# Side-chain edits in a minibinder against a Cupin type-2 domain-containing protein

Target sequence: MIGNEKYNINTDIKFEALQLIDVQQLSNQCQEKWFNQTLCQVNDSVVRLGIIQGEFHWHKHDKEDELFYVISGKLFVEVEGREIELTPNQGFMVPREVLHRTRAPERTVMLMMSGCTVTPVGD

Starting binder sequence: SLAEEARRRETIRQLADTRELARRALRRKGGEDESLQWLIEQINAILEAAPGMTADELERAKRELNIGF

Backbone model:
């Protein structure tokens, strides 16, 4: 098991429809090196805020494609023997079943968008 | 139930597929990647415990391994 609760993963949807989502405010209020917060649901997809500094482990999603979109900082996505660098306003989509790993040498704020095959509560 | 057994088998298959992808990636790196080694070890541990786990428990273990960043 991962055995580390430092990742601060929050799967409850934080914002209702018609509520303003201010990513800069959220990121400024968070002092963690690892923070994952589901922000809202759009149809069968969710948008998550990700704050990362360090190296996450290799994984894949069985049923969900995932888009990474950088707001600030720098994200590296390692996939299929290559590494993709994302700077602000750049995005990269990793399809389901593809093994990948993310890392951020400096504090990085990003959005992650993926299908909601599994609900936050009953996945 | 038959539905629970199907869910268990599918989760086990998905974990095994991930492990095989990790093993292939590790071989491409000459066996030298601590994160890939760690992932393989976690999957091995889950699969070893699987006979005593419900479908919900297996799915949660897989999700916790994959959810994050």
């Amino acid at each position: 098991m991962i055995g580390n609760e430092k990742y601060n993963i929050n799967t409850d949807i934080k914002f209702e429809a018609l509520q303003l989502i201010d990513v800069q405010q959220l990121s400024n209020q968070c002092q963690e090196k690892w923070f994952n917060q589901t922000l809202c649901q759009v149809n069968d997809s969710v948008v998550r805020l990700g704050i990362i500094q360090g190296e996450f482990h290799w994984h894949k999603h069985d049923k969900e494609d995932e888009l990474f979109y950088v707001i600030s900082g720098k994200l590296f996505v390692e996939v299929e023997g290559r590494e993709i660098e994302l700077t602000p306003n750049q995005g990269f989509m990793v399809p389901r079943e593809v093994l990948h790993r993310t890392r951020a040498p400096e504090r990085t704020v990003m959005l992650m968008m993926s299908g909601c095959t599994v609900t936050p509560v009953g996945d | 139930s038959l539905a629970e057994e199907a869910r268990r088998r599918e989760t086990i298959r998905q974990l095994a597929d991930t492990r095989e992808l990790a093993r292939r990636a590790l071989r491409r790196k000459g066996g030298e990647d601590e994160s890939l080694q760690w992932l393989i070890e976690q999957i091995n541990a889950i699969l070893e415990a699987a006979p005593g786990m419900t479908a919900d428990e297996l799915e949660r273990a897989k999700r916790e391994l994959n959810i994050g960043f």

All structures and binding effects described here were computed, not measured.

## Helices 1 and 3 and the C-terminal tail

Step 1 combined K29D and E59D. In binder helix 1, K29 formed a salt bridge with target E78, while E59 in helix 3 had no stable contact. With both edits adopted, the binder was predicted to bind about as before, and the starting design remained the incumbent. Neither aspartate engaged the target, but binder D33 gained a hydrogen bond to target W58, perhaps offsetting the lost bridge.

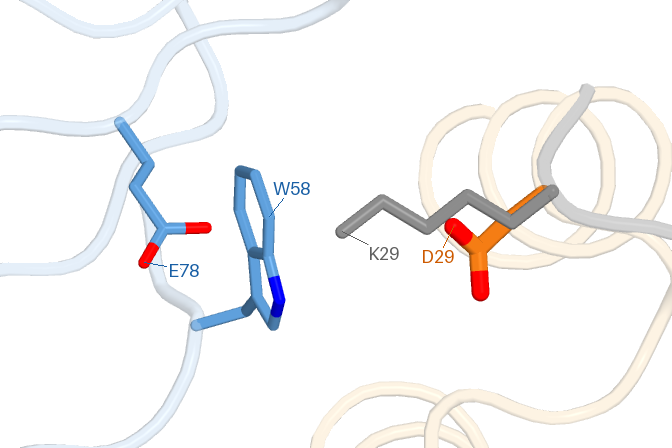
Binder edit K29D with target W58 and E78; in close-ups the old side chain is gray, the new one orange and target residues blue. The close-ups each come from a single predicted structure, whose polar contacts are dashed; some don't hold up in repeat predictions, and the text doesn't count them.

Step 2 introduced K29E, I67R and G68A. Besides the K29 bridge, this involved the binder's tail, where I67 lay against target I9 and the G68 backbone hydrogen-bonded to target N36. Relative to the incumbent, the variant probably bound far worse and was dropped. It could not be placed reliably, so the cause was unresolved, although arginine is a poor chemical match for an isoleucine partner.

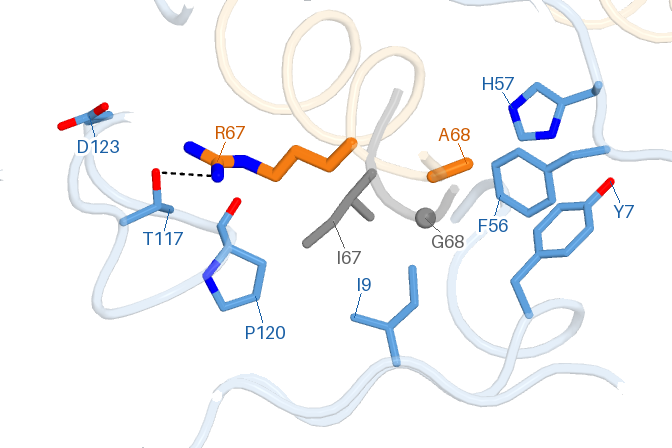
Binder edits I67R and G68A with target Y7, I9, F56 and H57.

Step 3 made R63I in helix 3, where the arginine had no persistent contact. Computationally, this binder compared unfavorably with the incumbent and was discarded. Its placement was uncertain, and the contacts did not explain the loss.

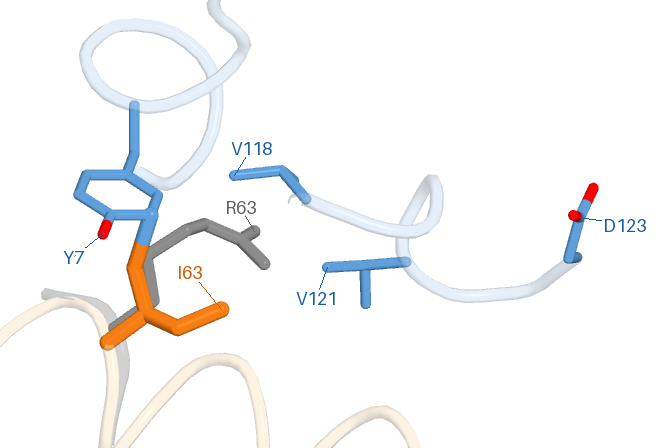
Binder edit R63I with target Y7, V118, V121 and D123.

## The target-facing side of helix 1

Step 4 paired Q14E with I67L. Binder Q14 rested against target D62, and I67 against target I9. Predicted affinity rose, and the variant became the incumbent. L67 kept the I9 contact, while E14 and binder E10 both formed salt bridges with target K63. These may have outweighed the like charges now close together (binder E14 with target D62, binder K62 with target K63), though neither edit was tested alone.

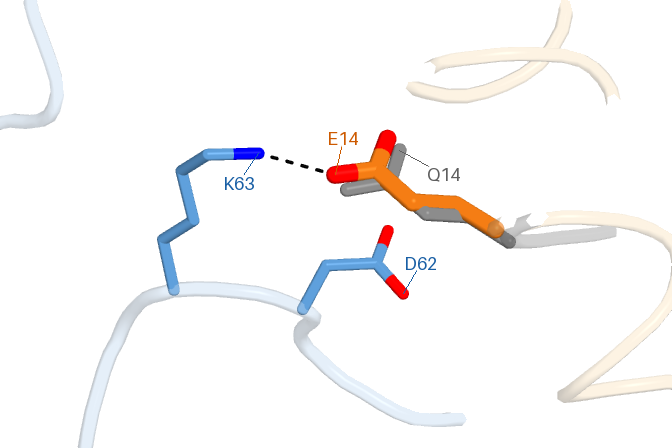
Binder edit Q14E with target D62 and K63.

Step 5 made A25Y, replacing an alanine that only grazed target L99. The edit strengthened modelled binding and was carried forward. Y25 lay against target W58, E80 and L99, so its large ring probably covered surface that a methyl group could not reach.

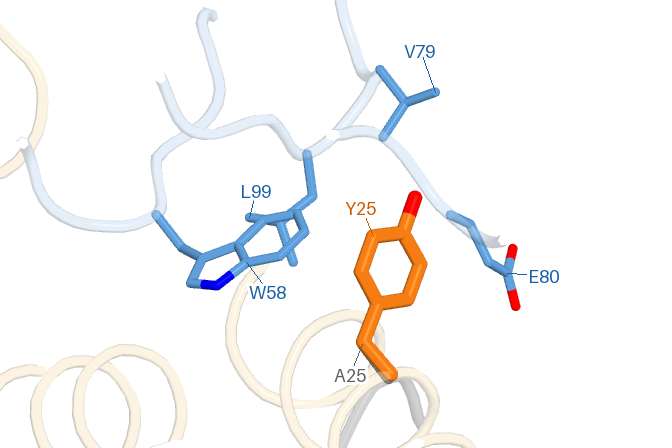
Binder edit A25Y with target W58, V79, E80 and L99.

Step 6 combined E10V, L21M and A22K. Binder E10 bridged to target K63, L21 leaned on target K60, and A22 just brushed target L99. The predicted affinity trailed the incumbent's by a wide margin, and the edits were rejected. No dependable binding geometry emerged. Valine could not have kept the salt bridge, but the edits' separate effects were unknown.

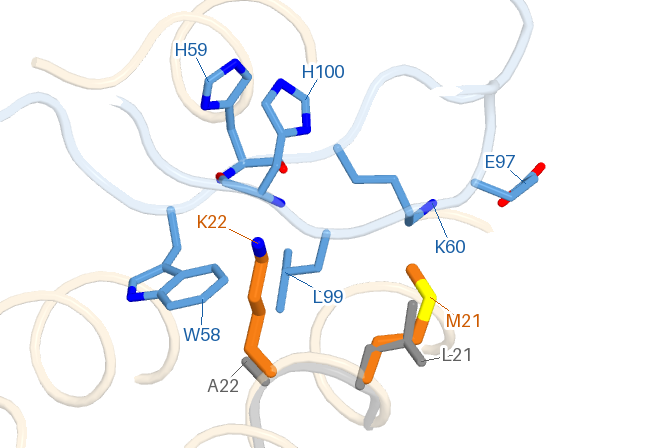
Binder edits L21M and A22K, laid onto the earlier design's pose, with target W58, K60, E97 and L99.

Step 7 introduced E10M, E14D and K62G. Both binder glutamates paired with target K63, and binder K62 with target D62, which E14 also touched. With these edits, the binder was expected to bind far more loosely, so the incumbent stood. None of the new residues held a contact. Binder L21 shifted from target K60 to L99, and the G68 hydrogen bond was lost. Dismantling the charge network was the likely cause, despite some new packing by the tail.

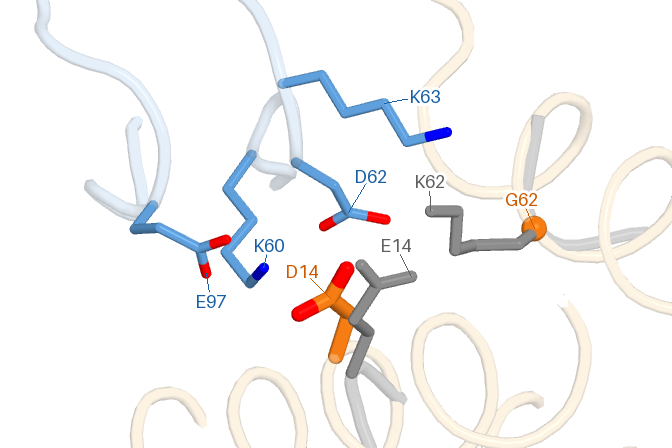
Binder edits E14D and K62G with target K60, D62, K63 and E97.

## The central contacts and outlying positions

Step 8 combined R24H, D33L and W38Y. Binder R24 formed a salt bridge with target E80, loop residue D33 hydrogen-bonded to target W58 near the like-charged E78, and W38 in helix 2 contacted target I2 and H57. Relative to the incumbent, the variant probably bound much worse and was set aside. Its position on the target was unreliable, leaving open whether the loss of charge, hydrogen bonding or ring size mattered most.

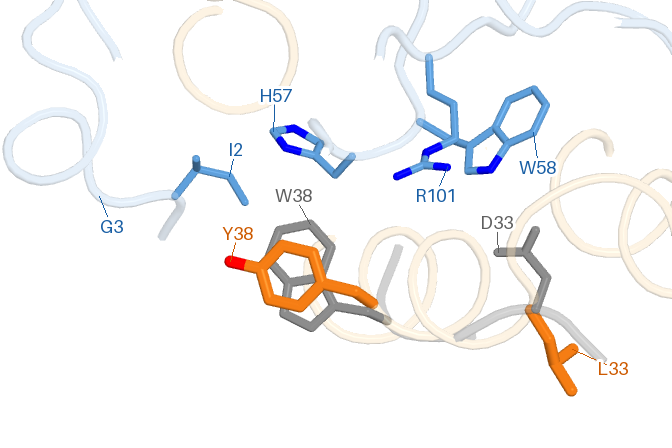
Binder edits W38Y and D33L with target I2, H57, W58 and R101.

Step 9 made E4D near the start of helix 1, at a residue with no lasting contact. In the calculation, this binder performed comparably to the incumbent, which was retained. D4 also stayed clear of the target, so shortening the acid presumably mattered little.

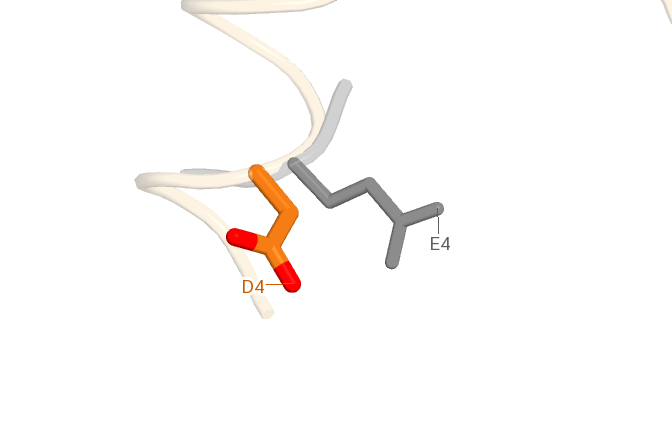
Binder edit E4D, with no target residue close enough to be drawn.

## The charged patch and the terminal residue

Step 10 paired E59D with K62I. Binder E59 was unengaged, whereas K62 lay against target D62 in a salt bridge, close to target K63. Predicted affinity fell sharply, and the pair was not kept. Neither new residue made a stable contact, and binder E10 and E14 lost their bridges to K63, although L21 reached target L99. Since E59D had been tolerated in step 1, K62I was the likelier cause, suggesting that the lysine supported the wider network.

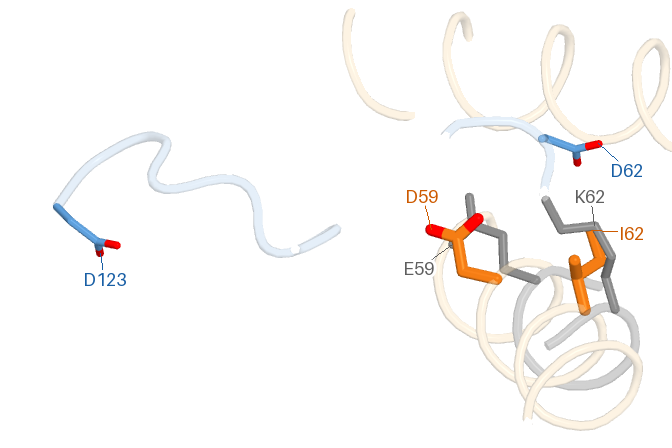
Binder edits K62I and E59D with target D62 and D123.

Step 11 introduced E14K and F69E. Binder E14 bridged to target K63 beside D62. The terminal F69 sat among target Y7, W34, F35, N36, I52, F56 and M110, with a backbone hydrogen bond to T102. The edits greatly weakened modelled binding and were dropped. The binder shifted: K14 paired with target D62, but E69 only skimmed target K6, and binder E10 and T18 lost their holds on target K63 and K60. A carboxylate probably could not replace a ring in that largely hydrophobic pocket, though E14K may have contributed.

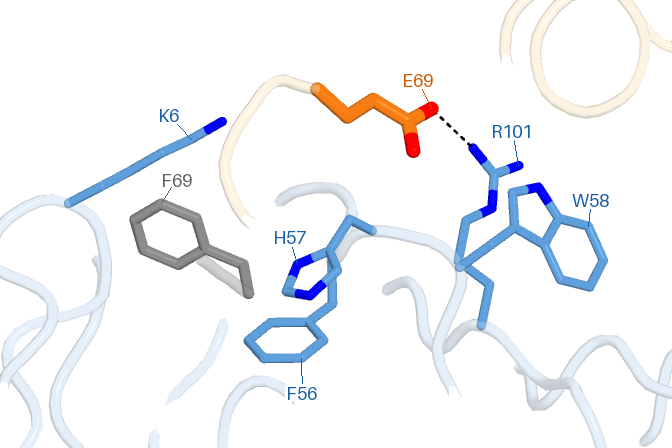
Binder edit F69E, with the old binder laid onto the new pose, and target K6, F56, H57, W58 and R101.

## The loops and their neighboring helices

Step 12 combined E32K, in the loop after helix 1, with E59L. Neither glutamate held a target contact. The computed affinity roughly equalled that of the incumbent, which stayed in place. The replacements were also unengaged, which probably explained the tolerance of such different chemistry.

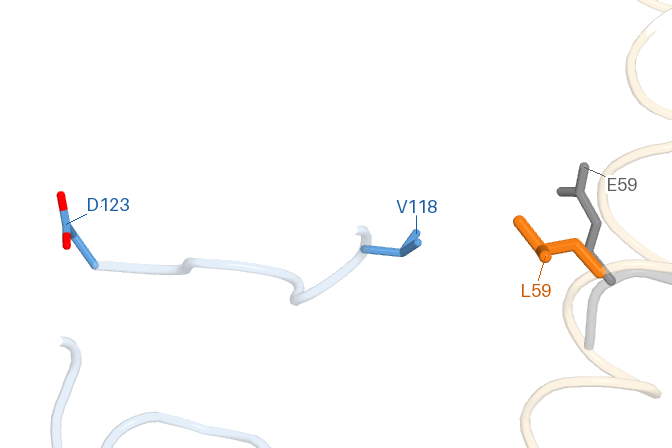
Binder edit E59L with target V118 and D123.

Step 13 restored starting residues through Y25A and L67I. Binder Y25 covered target W58, E80 and L99, and L67 touched target I9. With both reversions, the binder was predicted to bind far more loosely, and they were rejected. I67 still met I9, but A25 hardly reached L99. Binder R24 also lost its bridge to target E80, and N66 its contact with target H59. Removal of the ring was a likely contributor, consistent with step 5.

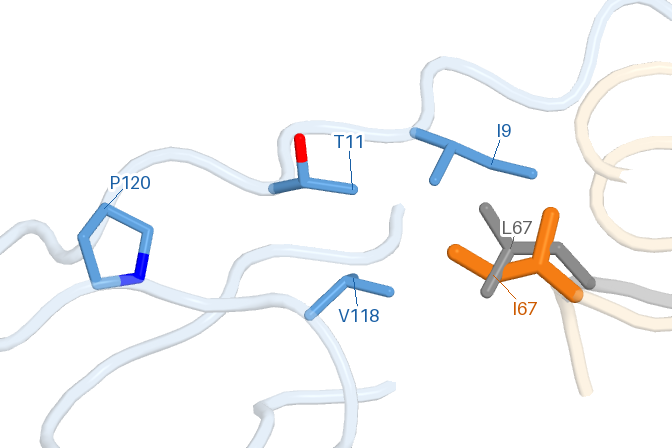
Binder edit L67I with target I9, T11, V118 and P120.

Step 14 made Y25A, K29E and G68P, at the binder's ring contact around target W58, its bridge to target E78 and its backbone bond to target N36. Relative to the incumbent, this variant probably bound far worse and was not adopted. P68 lay against target I9 and N36 without the hydrogen bond, and L67 reached target Y7 and F56. However, A25 made minimal contact, E29 none that lasted, and the R24 bridge disappeared. The new tail packing apparently did not compensate, but the effect of proline itself was not isolated.

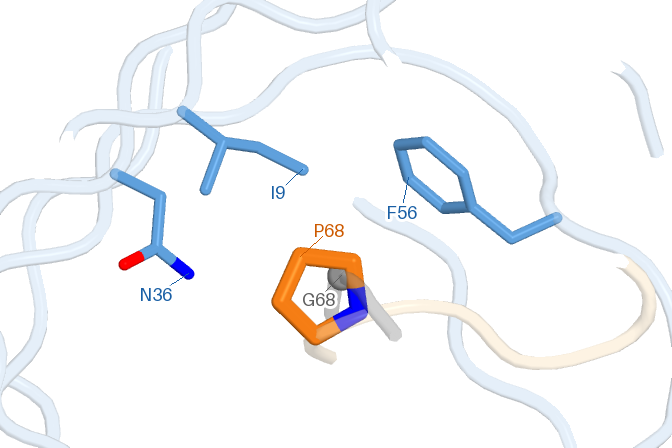
Binder edit G68P with target I9, N36 and F56.

Step 15 combined E5R, E20R and N66Q. The helix 1 glutamates had no stable contacts, while N66 in helix 3 touched target H59 and hydrogen-bonded to the target K60 backbone. Computationally, the variant compared favorably with the incumbent and replaced it. Q66 kept that bond, lay against target K60 and H61, and added a hydrogen bond to target D62, although binder L65 lost its backbone bond to target H57. Glutamine's longer reach offered a plausible explanation, but the unengaged arginines could also have helped through overall charge.

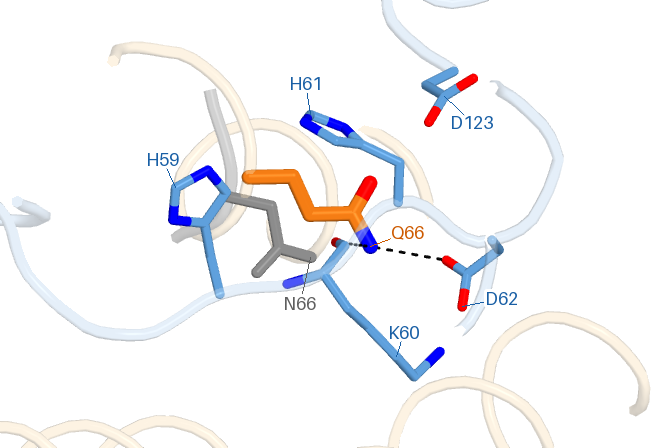
Binder edit N66Q with target H59, K60, H61 and D62.

Step 16 paired W38Y with R63E. Binder W38 contacted target I2 and H57, and R63 now rested against target T119. Predicted affinity fell steeply, and the incumbent was kept. Y38 retained only H57, and E63 made no stable contact. The tail also rearranged: G68 lost its bond to target N36, and F69 left target Y7 while gaining M112 and a backbone bond to H59. Either edit could have been responsible, as both positions had been changed in earlier unfavorable variants.

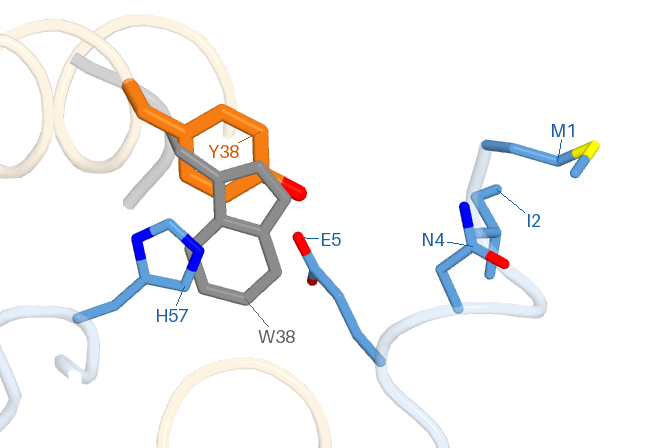
Binder edit W38Y with target M1, I2, N4, E5 and H57.

## The resulting interface

The best design came from step 15 and carried E5R, Q14E, E20R, A25Y, N66Q and I67L. It was predicted to bind far better than the start, with a confidently modelled interface.

Final binder sequence: SLAERARRRETIRELADTRRLARRYLRRKGGEDESLQWLIEQINAILEAAPGMTADELERAKRELQLGF

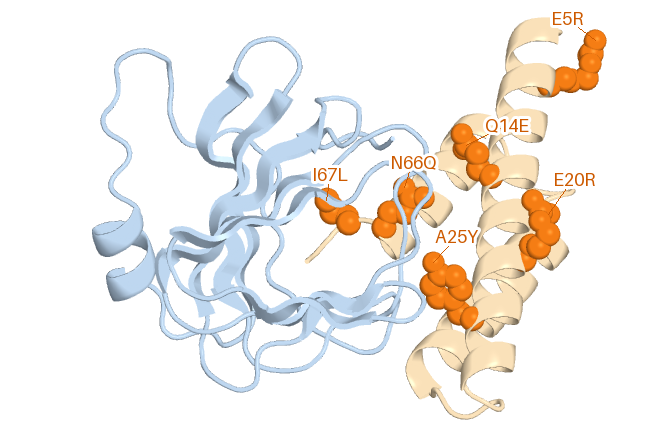
The final complex, with the target pale blue, the binder pale orange and side chains that differ from the start as orange spheres.

The predictions favored an aromatic ring at binder position 25 against target W58, E80 and L99, the only gain traced to a single edit. They also favored keeping F69 in the hydrophobic pocket, G68 bonded to target N36, an aliphatic residue at 67 and tryptophan at 38, although this evidence came from combined edits. Binder S35, L36 and L39 against target W58, and T18 against target K60, completed the modelled interface but were never varied.

Around target D62 and K63, the preferred binder offered glutamates at 10 and 14, lysine at 62 and glutamine at 66. Binder R24 and R28 complemented target E80, while the K29 bridge to target E78 appeared less essential. Positions 4, 32 and 59 tolerated the substitutions tried. The predictions argued against shrinking the aromatic contacts, putting charges at 67 or 69, disrupting the charge network, or replacing R63 merely because it made little contact.